Mutating an antibody Fv against an HPr family phosphocarrier protein

The target was an HPr family phosphocarrier protein from Pumilibacter.

Target sequence: MVFKETAVGRVFTHTDAQQIVGRCMRYDSEITFEMGTKKINGKSLMGVISMALKSDDVVTVIAKGDDQEDALAAAVKMLSAKHPE

Starting heavy chain (HC) and light chain (LC), each numbered sequentially: VH: DVQLQESGPSLVKPSQTLSLTCSVTGDSVTSNVWSWIRKFPGNRLEYMGYVLPRGGTYYNPSLKSRISITRDTSKNQYYLDLNSVTTEDTATYYCANGGLAYWGQGTLVTVSA VL: DIVLTQSPATLSVTPGNSVSLSCRASQSVYNKLHWYQQKSHESPRLLIKAASTLASGIPSRFSGSGSGTDFTLSINSVETEDFGMYFCQQDFGLPLTFGGGTKLEIK

Folding the sequences together gives this model.
Amino acid sequence: MVFKETAVGRVFTHTDAQQIVGRCMRYDSEITFEMGTKKINGKSLMGVISMALKSDDVVTVIAKGDDQEDALAAAVKMLSAKHPE
Amino acid sequence: DVQLQESGPSLVKPSQTLSLTCSVTGDSVTSNVWSWIRKFPGNRLEYMGYVLPRGGTYYNPSLKSRISITRDTSKNQYYLDLNSVTTEDTATYYCANGGLAYWGQGTLVTVSA
Amino acid sequence: DIVLTQSPATLSVTPGNSVSLSCRASQSVYNKLHWYQQKSHESPRLLIKAASTLASGIPSRFSGSGSGTDFTLSINSVETEDFGMYFCQQDFGLPLTFGGGTKLEIK
Repeated sequence: MVFKETAVGRVFTHTDAQQIVGRCMRYDSEITFEMGTKKINGKSLMGVISMALKSDDVVTVIAKGDDQEDALAAAVKMLSAKHPE
Repeated sequence: DVQLQESGPSLVKPSQTLSLTCSVTGDSVTSNVWSWIRKFPGNRLEYMGYVLPRGGTYYNPSLKSRISITRDTSKNQYYLDLNSVTTEDTATYYCANGGLAYWGQGTLVTVSA
Repeated sequence: DIVLTQSPATLSVTPGNSVSLSCRASQSVYNKLHWYQQKSHESPRLLIKAASTLASGIPSRFSGSGSGTDFTLSINSVETEDFGMYFCQQDFGLPLTFGGGTKLEIK
């Protein structure tokens, strides 16, 4: 498995959560977002919404699977982005 | 073990505000996402909205800003207010967690003149 | 909104026989499709999560299959306790939406 710590780039609305979950769904790897003691499935819409992500929150992304490097990179890019796509 | 229980009036007159309480045990209202769902006569289920651990909300656009979901962290409760009700708001109302794995028993609210 | 269409509306079955219930989504929801059972005067009970994963405590005669837009709940060898309503529900997009339900009743 692979992991990387990143700072969240902006306040995430429910629309932002839908976008990151939709992107994570394109990968076969398991994707986990850790913040503090919470471990959230990156493919769970209500899970990601529950994180209430905002600028400078620190999240560890964990990916495990055949495409784990690509999954990790995509998730980190979306979490750290300063602007919506 | 998370448990949820709805409470409130069973009869509301048209144009009034429908107000319900969900009491949560086994978890904190500040630790999870909490939802309201309703089931109309005829078995149609409608997701109404949620409140986040930090108090942010989402409301189904179908409710046209008539809905408010609030909470009282000291009582470990969250609430539904639905304004300007009509007979079309007659339904069984459920509280549930964000993942919809734990549901209250449901409470029937009839809107009738 | 993502519309979920369940068929049939009513399914009559003799206990011991097997049945399949259909749910079709108006757009792909990937595997973010869940199944619930609801008996009279009870709250919904989660049966299958993520299209095919059996929820905790649910008998193995229940199974789910499908992805994208077409999903199936199967009940192998229906028991008398299985009669009631069955709903599919998606959590790929907001608002969360439910299918119209299938009533499973004794033949």

All structures and effects on binding described here were computed, not measured.

1. The first mutant changed R to Y at HC position 54, in CDR-H2, and predicted affinity was higher. HC R54 had sat near target K54, a like charge. The tyrosine made no steady contact, so the gain probably came from relieving repulsion, though LC L96 also gained contact with target M46. This mutant became the template, the best design so far and the basis for further mutation.

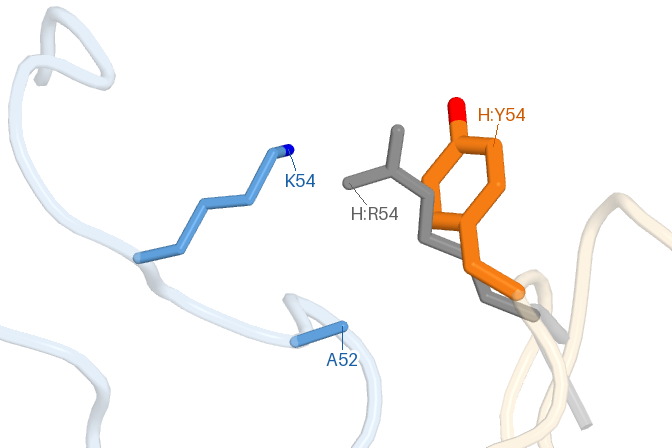
R to Y at HC position 54 beside target A52 and K54, with the old side chain gray, the new one orange and target residues blue. Only one of the repeated predictions is pictured each time, with dashes for its possible hydrogen bonds; some don't hold up in repeat predictions, and the text doesn't count them.

2. Combining P to S at HC position 53, G to W at HC position 98 and K to I at LC position 32 was predicted to be very damaging. LC K32 had rested on target M25 and K43 and donated a hydrogen bond to the K43 backbone, which an isoleucine side chain cannot do. HC P53 and G98 had only grazed target S50 and M46, respectively. No reliable complex emerged, and no single mutation could be blamed.

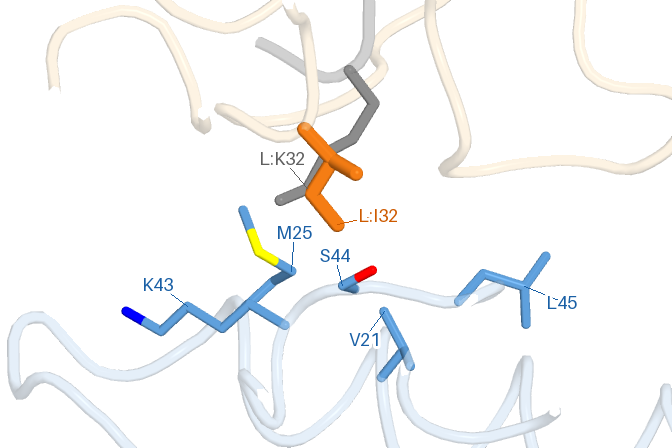
K to I at LC position 32, with target V21, M25, K43, S44 and L45.

3. L to M at HC position 52, in CDR-H2, was predicted to boost binding. Leucine had lain against target I49; methionine reached both I49 and A52, while neighboring HC P53 settled onto target S50 and A52. The longer, more flexible side chain apparently fitted this largely nonpolar patch better. The mutation joined the template.

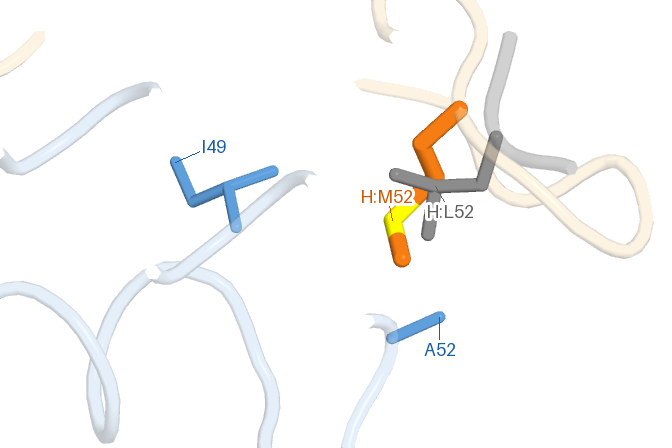
L to M at HC position 52, with target I49 and A52.

4. K to M at LC position 32, in CDR-L1, was strongly disfavored by the calculation. Methionine touched target V21, M25, S44 and L45 but lost the hydrogen bond to the K43 backbone. HC M52 and P53 also lost their contacts with target I49 and S50. Extra nonpolar contact seemed a poor substitute for a polar anchor.

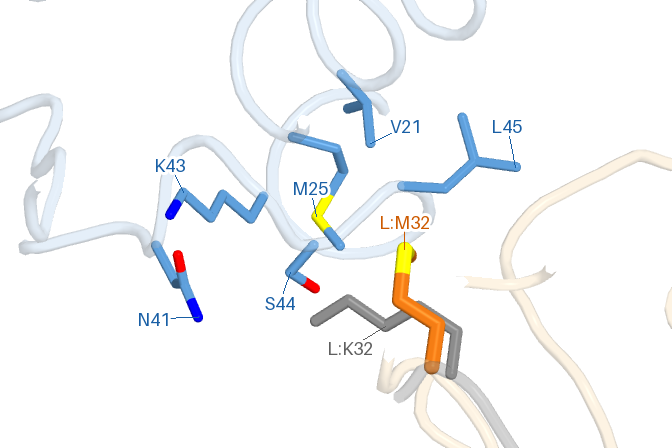
K to M at LC position 32, with target V21, M25, K43, S44 and L45.

5. With Y to F at HC position 50, G to T at HC position 98 and L to I at LC position 94, predicted affinity was much lower. HC F50 still met target M46 and I49, LC I94 still met target H14, Q18 and L45, and HC T98 now pressed against M46. These contacts did not explain the loss.

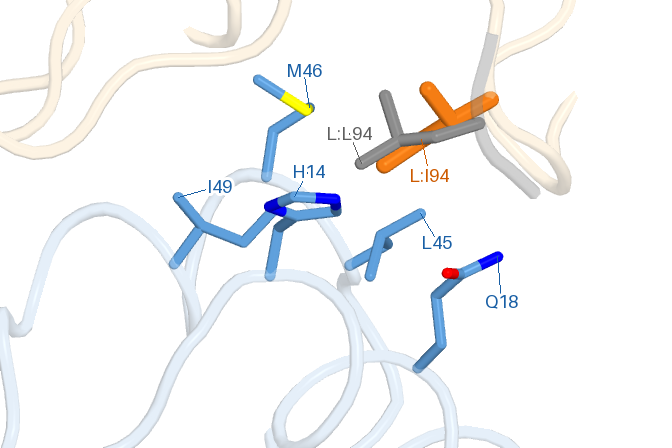
L to I at LC position 94, with target H14, Q18 and L45.

6. The next mutant carried Y to R at HC position 54, G to I at HC position 98 and L to R at LC position 94, and was predicted to diminish binding sharply. It could not be placed reliably on the target. HC Y54 had by now been resting on target A52, and LC L94 on target H14, Q18 and L45. Returning a positive charge near target K54 and putting another beside L45 may both have hurt, as may the added bulk near M46.

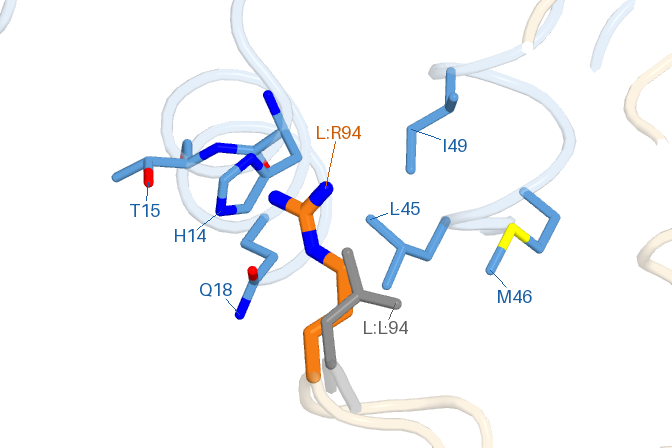
L to R at LC position 94, laid onto the template's pose, with target H14, Q18 and L45.

7. The calculation strongly disfavored V to P at HC position 33 together with Y to N at LC position 30. In CDR-H1, valine had covered target I49 and S50, whereas proline met M46 and S50. In CDR-L1, the small, polar asparagine hardly reached target M25, where tyrosine had lain. HC P53 also left target S50. Poorer nonpolar packing at either site could have been responsible.

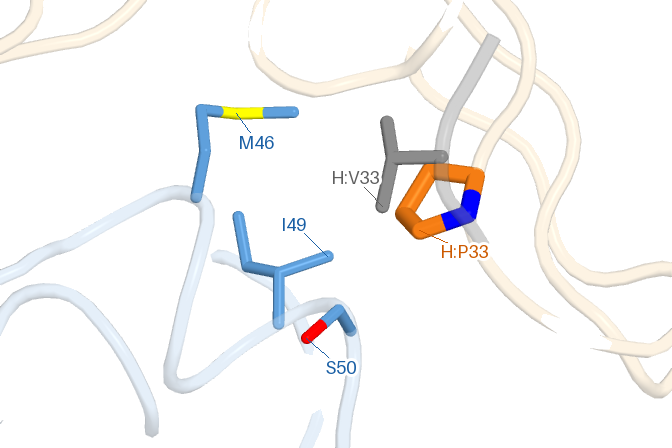
V to P at HC position 33, with target M46, I49 and S50.

8. Y to E at HC position 50 and Y to I at HC position 58, both in CDR-H2, were together predicted to be severely damaging. The first tyrosine had covered target M46 and I49, and the second had met target H14. The mutant gave no dependable pose. A carboxylate against nonpolar residues was a likely cost, although it was not tested alone.

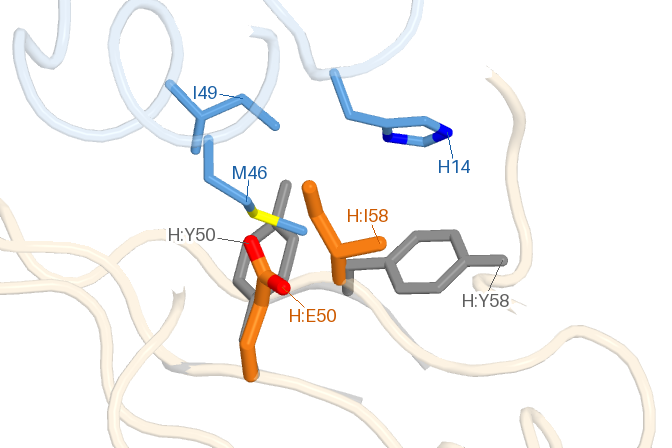
Y to E at HC position 50 and Y to I at HC position 58, laid onto the template's pose, with target H14, M46 and I49.

9. Predicted affinity was far lower with A to Y at HC position 101 and K to E at LC position 32. The binding arrangement became uncertain. HC A101, in CDR-H3, had made no steady contact, so suspicion fell mainly on the glutamate, which could not replace lysine as a donor to the target K43 backbone.

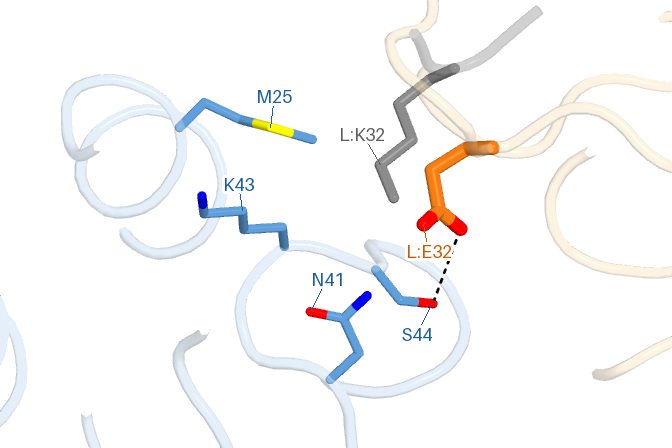
K to E at LC position 32, with target M25, N41, K43 and S44.

10. S to Y at HC position 31, paired with G to K at LC position 93, was predicted to be advantageous. In CDR-H1, serine had only brushed target K38, whereas the tyrosine formed a hydrogen bond to it through its own backbone. In CDR-L3, lysine barely reached target Q18 and L45, like the glycine before it. The new bond may have helped, but the two effects were not separated. Both mutations were carried forward.

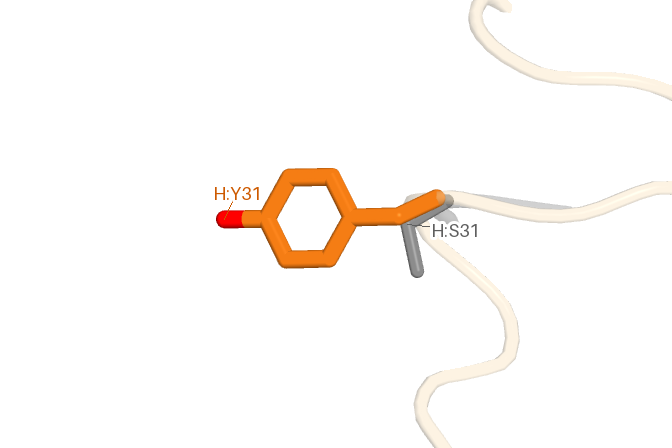
S to Y at HC position 31, with no target residue close enough to be drawn.

11. Y to G at HC position 58 was predicted to diminish binding. The ring had lain against target H14, and glycine offered no lasting contact in its place. This suggested that the aromatic packing was useful.

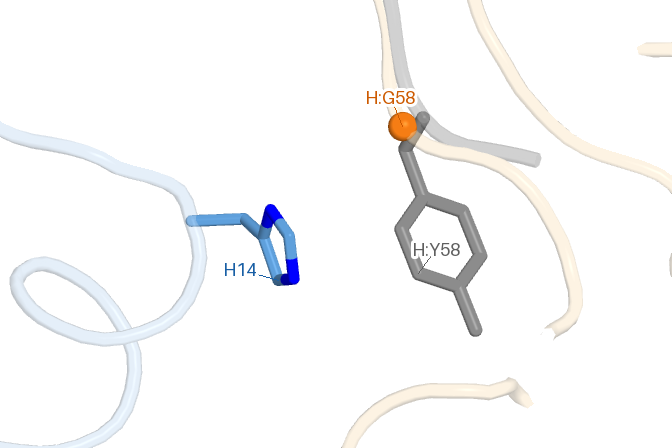
Y to G at HC position 58, with target H14.

12. For L to E at LC position 96, in CDR-L3, predicted affinity was lower. Both side chains touched target M46. Glutamate presumably paid a price for shedding water beside a methionine that offered no countercharge.

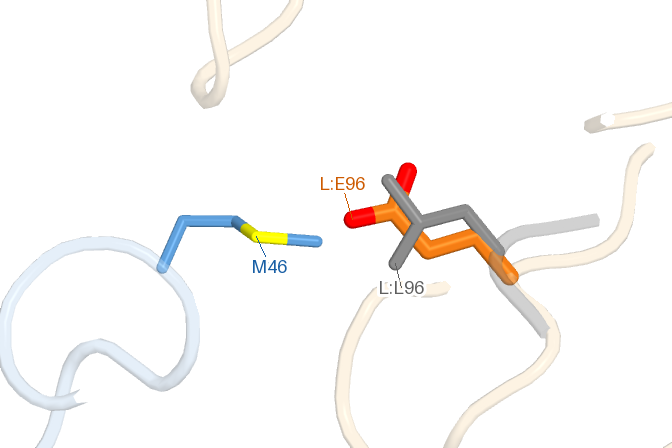
L to E at LC position 96, with target M46.

13. Y to I at HC position 54 was disfavored by the calculation. Isoleucine met target A52 just as tyrosine had, so the contacts gave no explanation. Its branching close to the backbone may have suited the loop poorly.

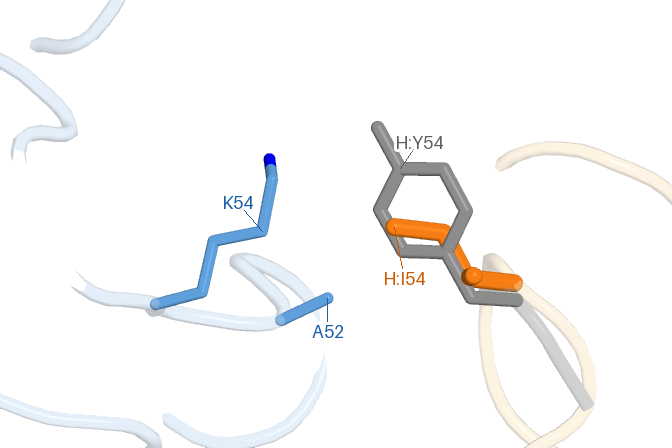
Y to I at HC position 54, with target A52 and K54.

14. K to Y at LC position 93 was predicted to be tolerated, with little change in binding. Tyrosine leaned on target Q18, which lysine had scarcely reached, but the backbone of LC L94 lost its hydrogen bond to Q18. Gain and loss may have cancelled. The template kept lysine.

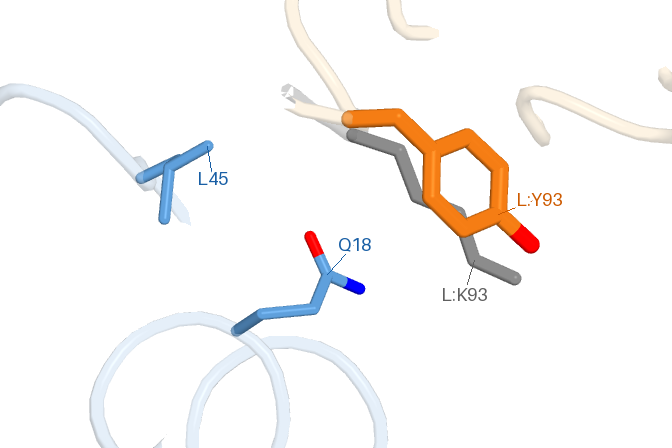
K to Y at LC position 93, with target Q18 and L45.

15. K to D at LC position 32 was predicted to diminish binding greatly. The short aspartate only grazed target M25 and K43 and made no hydrogen bond to the K43 backbone, while HC P53 lost contact with target S50. As with methionine, losing the donor appeared to disturb the wider interface.

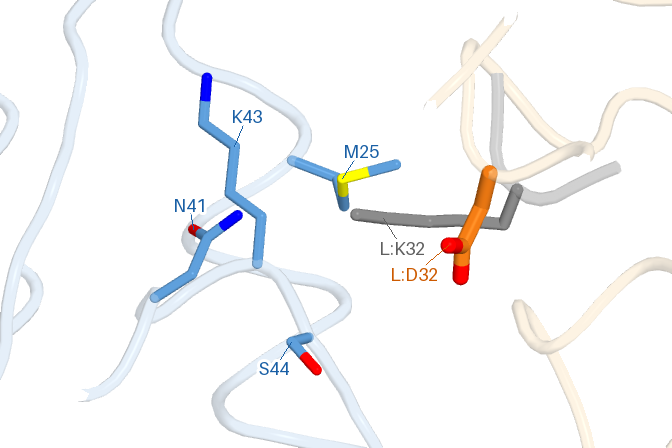
K to D at LC position 32, with target M25, N41, K43 and S44.

16. Y to M at LC position 30 left predicted affinity about the same. Methionine took over the contact with target M25, although LC F92 lost touch with target G22. A sizeable nonpolar side chain seemed sufficient here, with or without a ring. The template kept tyrosine.

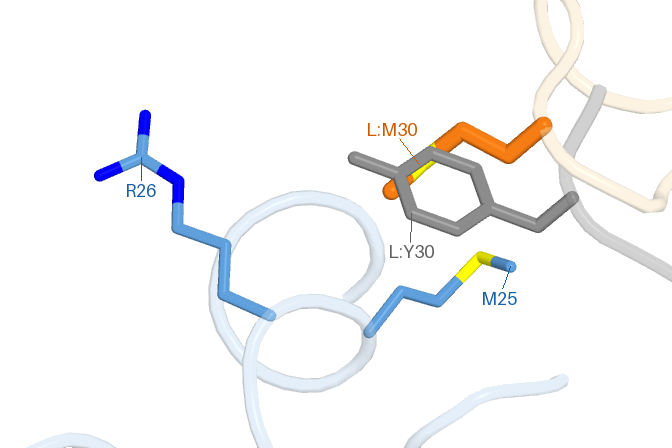
Y to M at LC position 30, with target M25 and R26.

17. A mutant with Y to G at HC position 54, K to R at LC position 32 and F to L at LC position 92 was favored by the calculation. LC R32 kept the contact with target M25 and the hydrogen bond to the K43 backbone, as suits another long, positively charged donor. In CDR-L3, LC L92 met target M25, whereas phenylalanine had met G22. HC G54 gave up the contact with target A52. No mutation could be credited alone, and all three were kept.

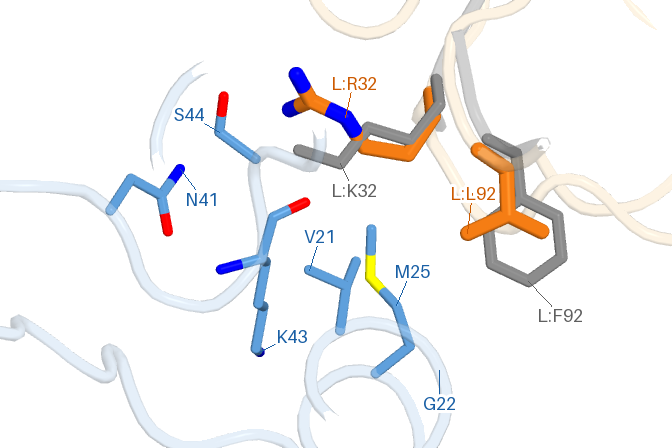
K to R at LC position 32 and F to L at LC position 92, with target G22, M25 and K43.

Mutant 17 was the best design overall, with a confidently modelled interface and much higher predicted affinity than the start. It differed by HC Y31, M52 and G54 and LC R32, L92 and K93.

Final sequences: VH: DVQLQESGPSLVKPSQTLSLTCSVTGDSVTYNVWSWIRKFPGNRLEYMGYVMPGGGTYYNPSLKSRISITRDTSKNQYYLDLNSVTTEDTATYYCANGGLAYWGQGTLVTVSA VL: DIVLTQSPATLSVTPGNSVSLSCRASQSVYNRLHWYQQKSHESPRLLIKAASTLASGIPSRFSGSGSGTDFTLSINSVETEDFGMYFCQQDLKLPLTFGGGTKLEIK

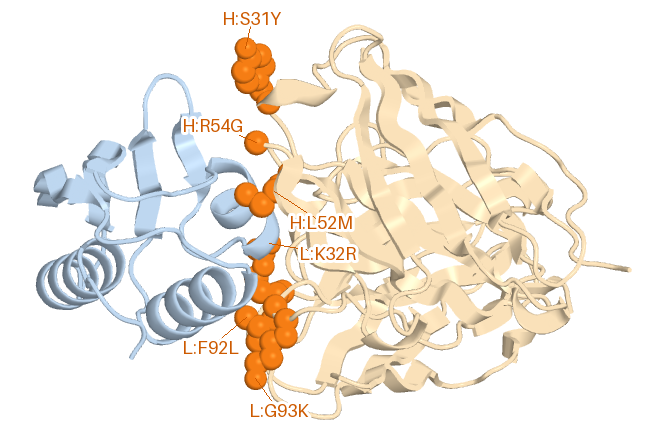
The final complex, with the target pale blue, the binder pale orange and side chains that differ from the start as orange spheres.

Overall, the predictions favored a long, positively charged donor, K or R, at LC position 32 to bond with the target K43 backbone. Around it they favored nonpolar or aromatic packing: LC Y30 or M30 on target M25, joined there by LC L92; HC Y50 and LC L96 on target M46; and HC V33, M52 and P53 across target I49, S50 and A52. They also favored HC Y58 against target H14, and the best design retained LC L94 on H14 and L45, with backbone hydrogen bonds from LC L94 to target Q18 and HC Y31 to target K38.

The predictions argued against nonpolar or acidic residues at LC position 32, acidic residues facing target M46, and R or I at HC position 54, near target K54. Every mutant that enlarged HC G98 was also strongly disfavored, although that change was never tested alone.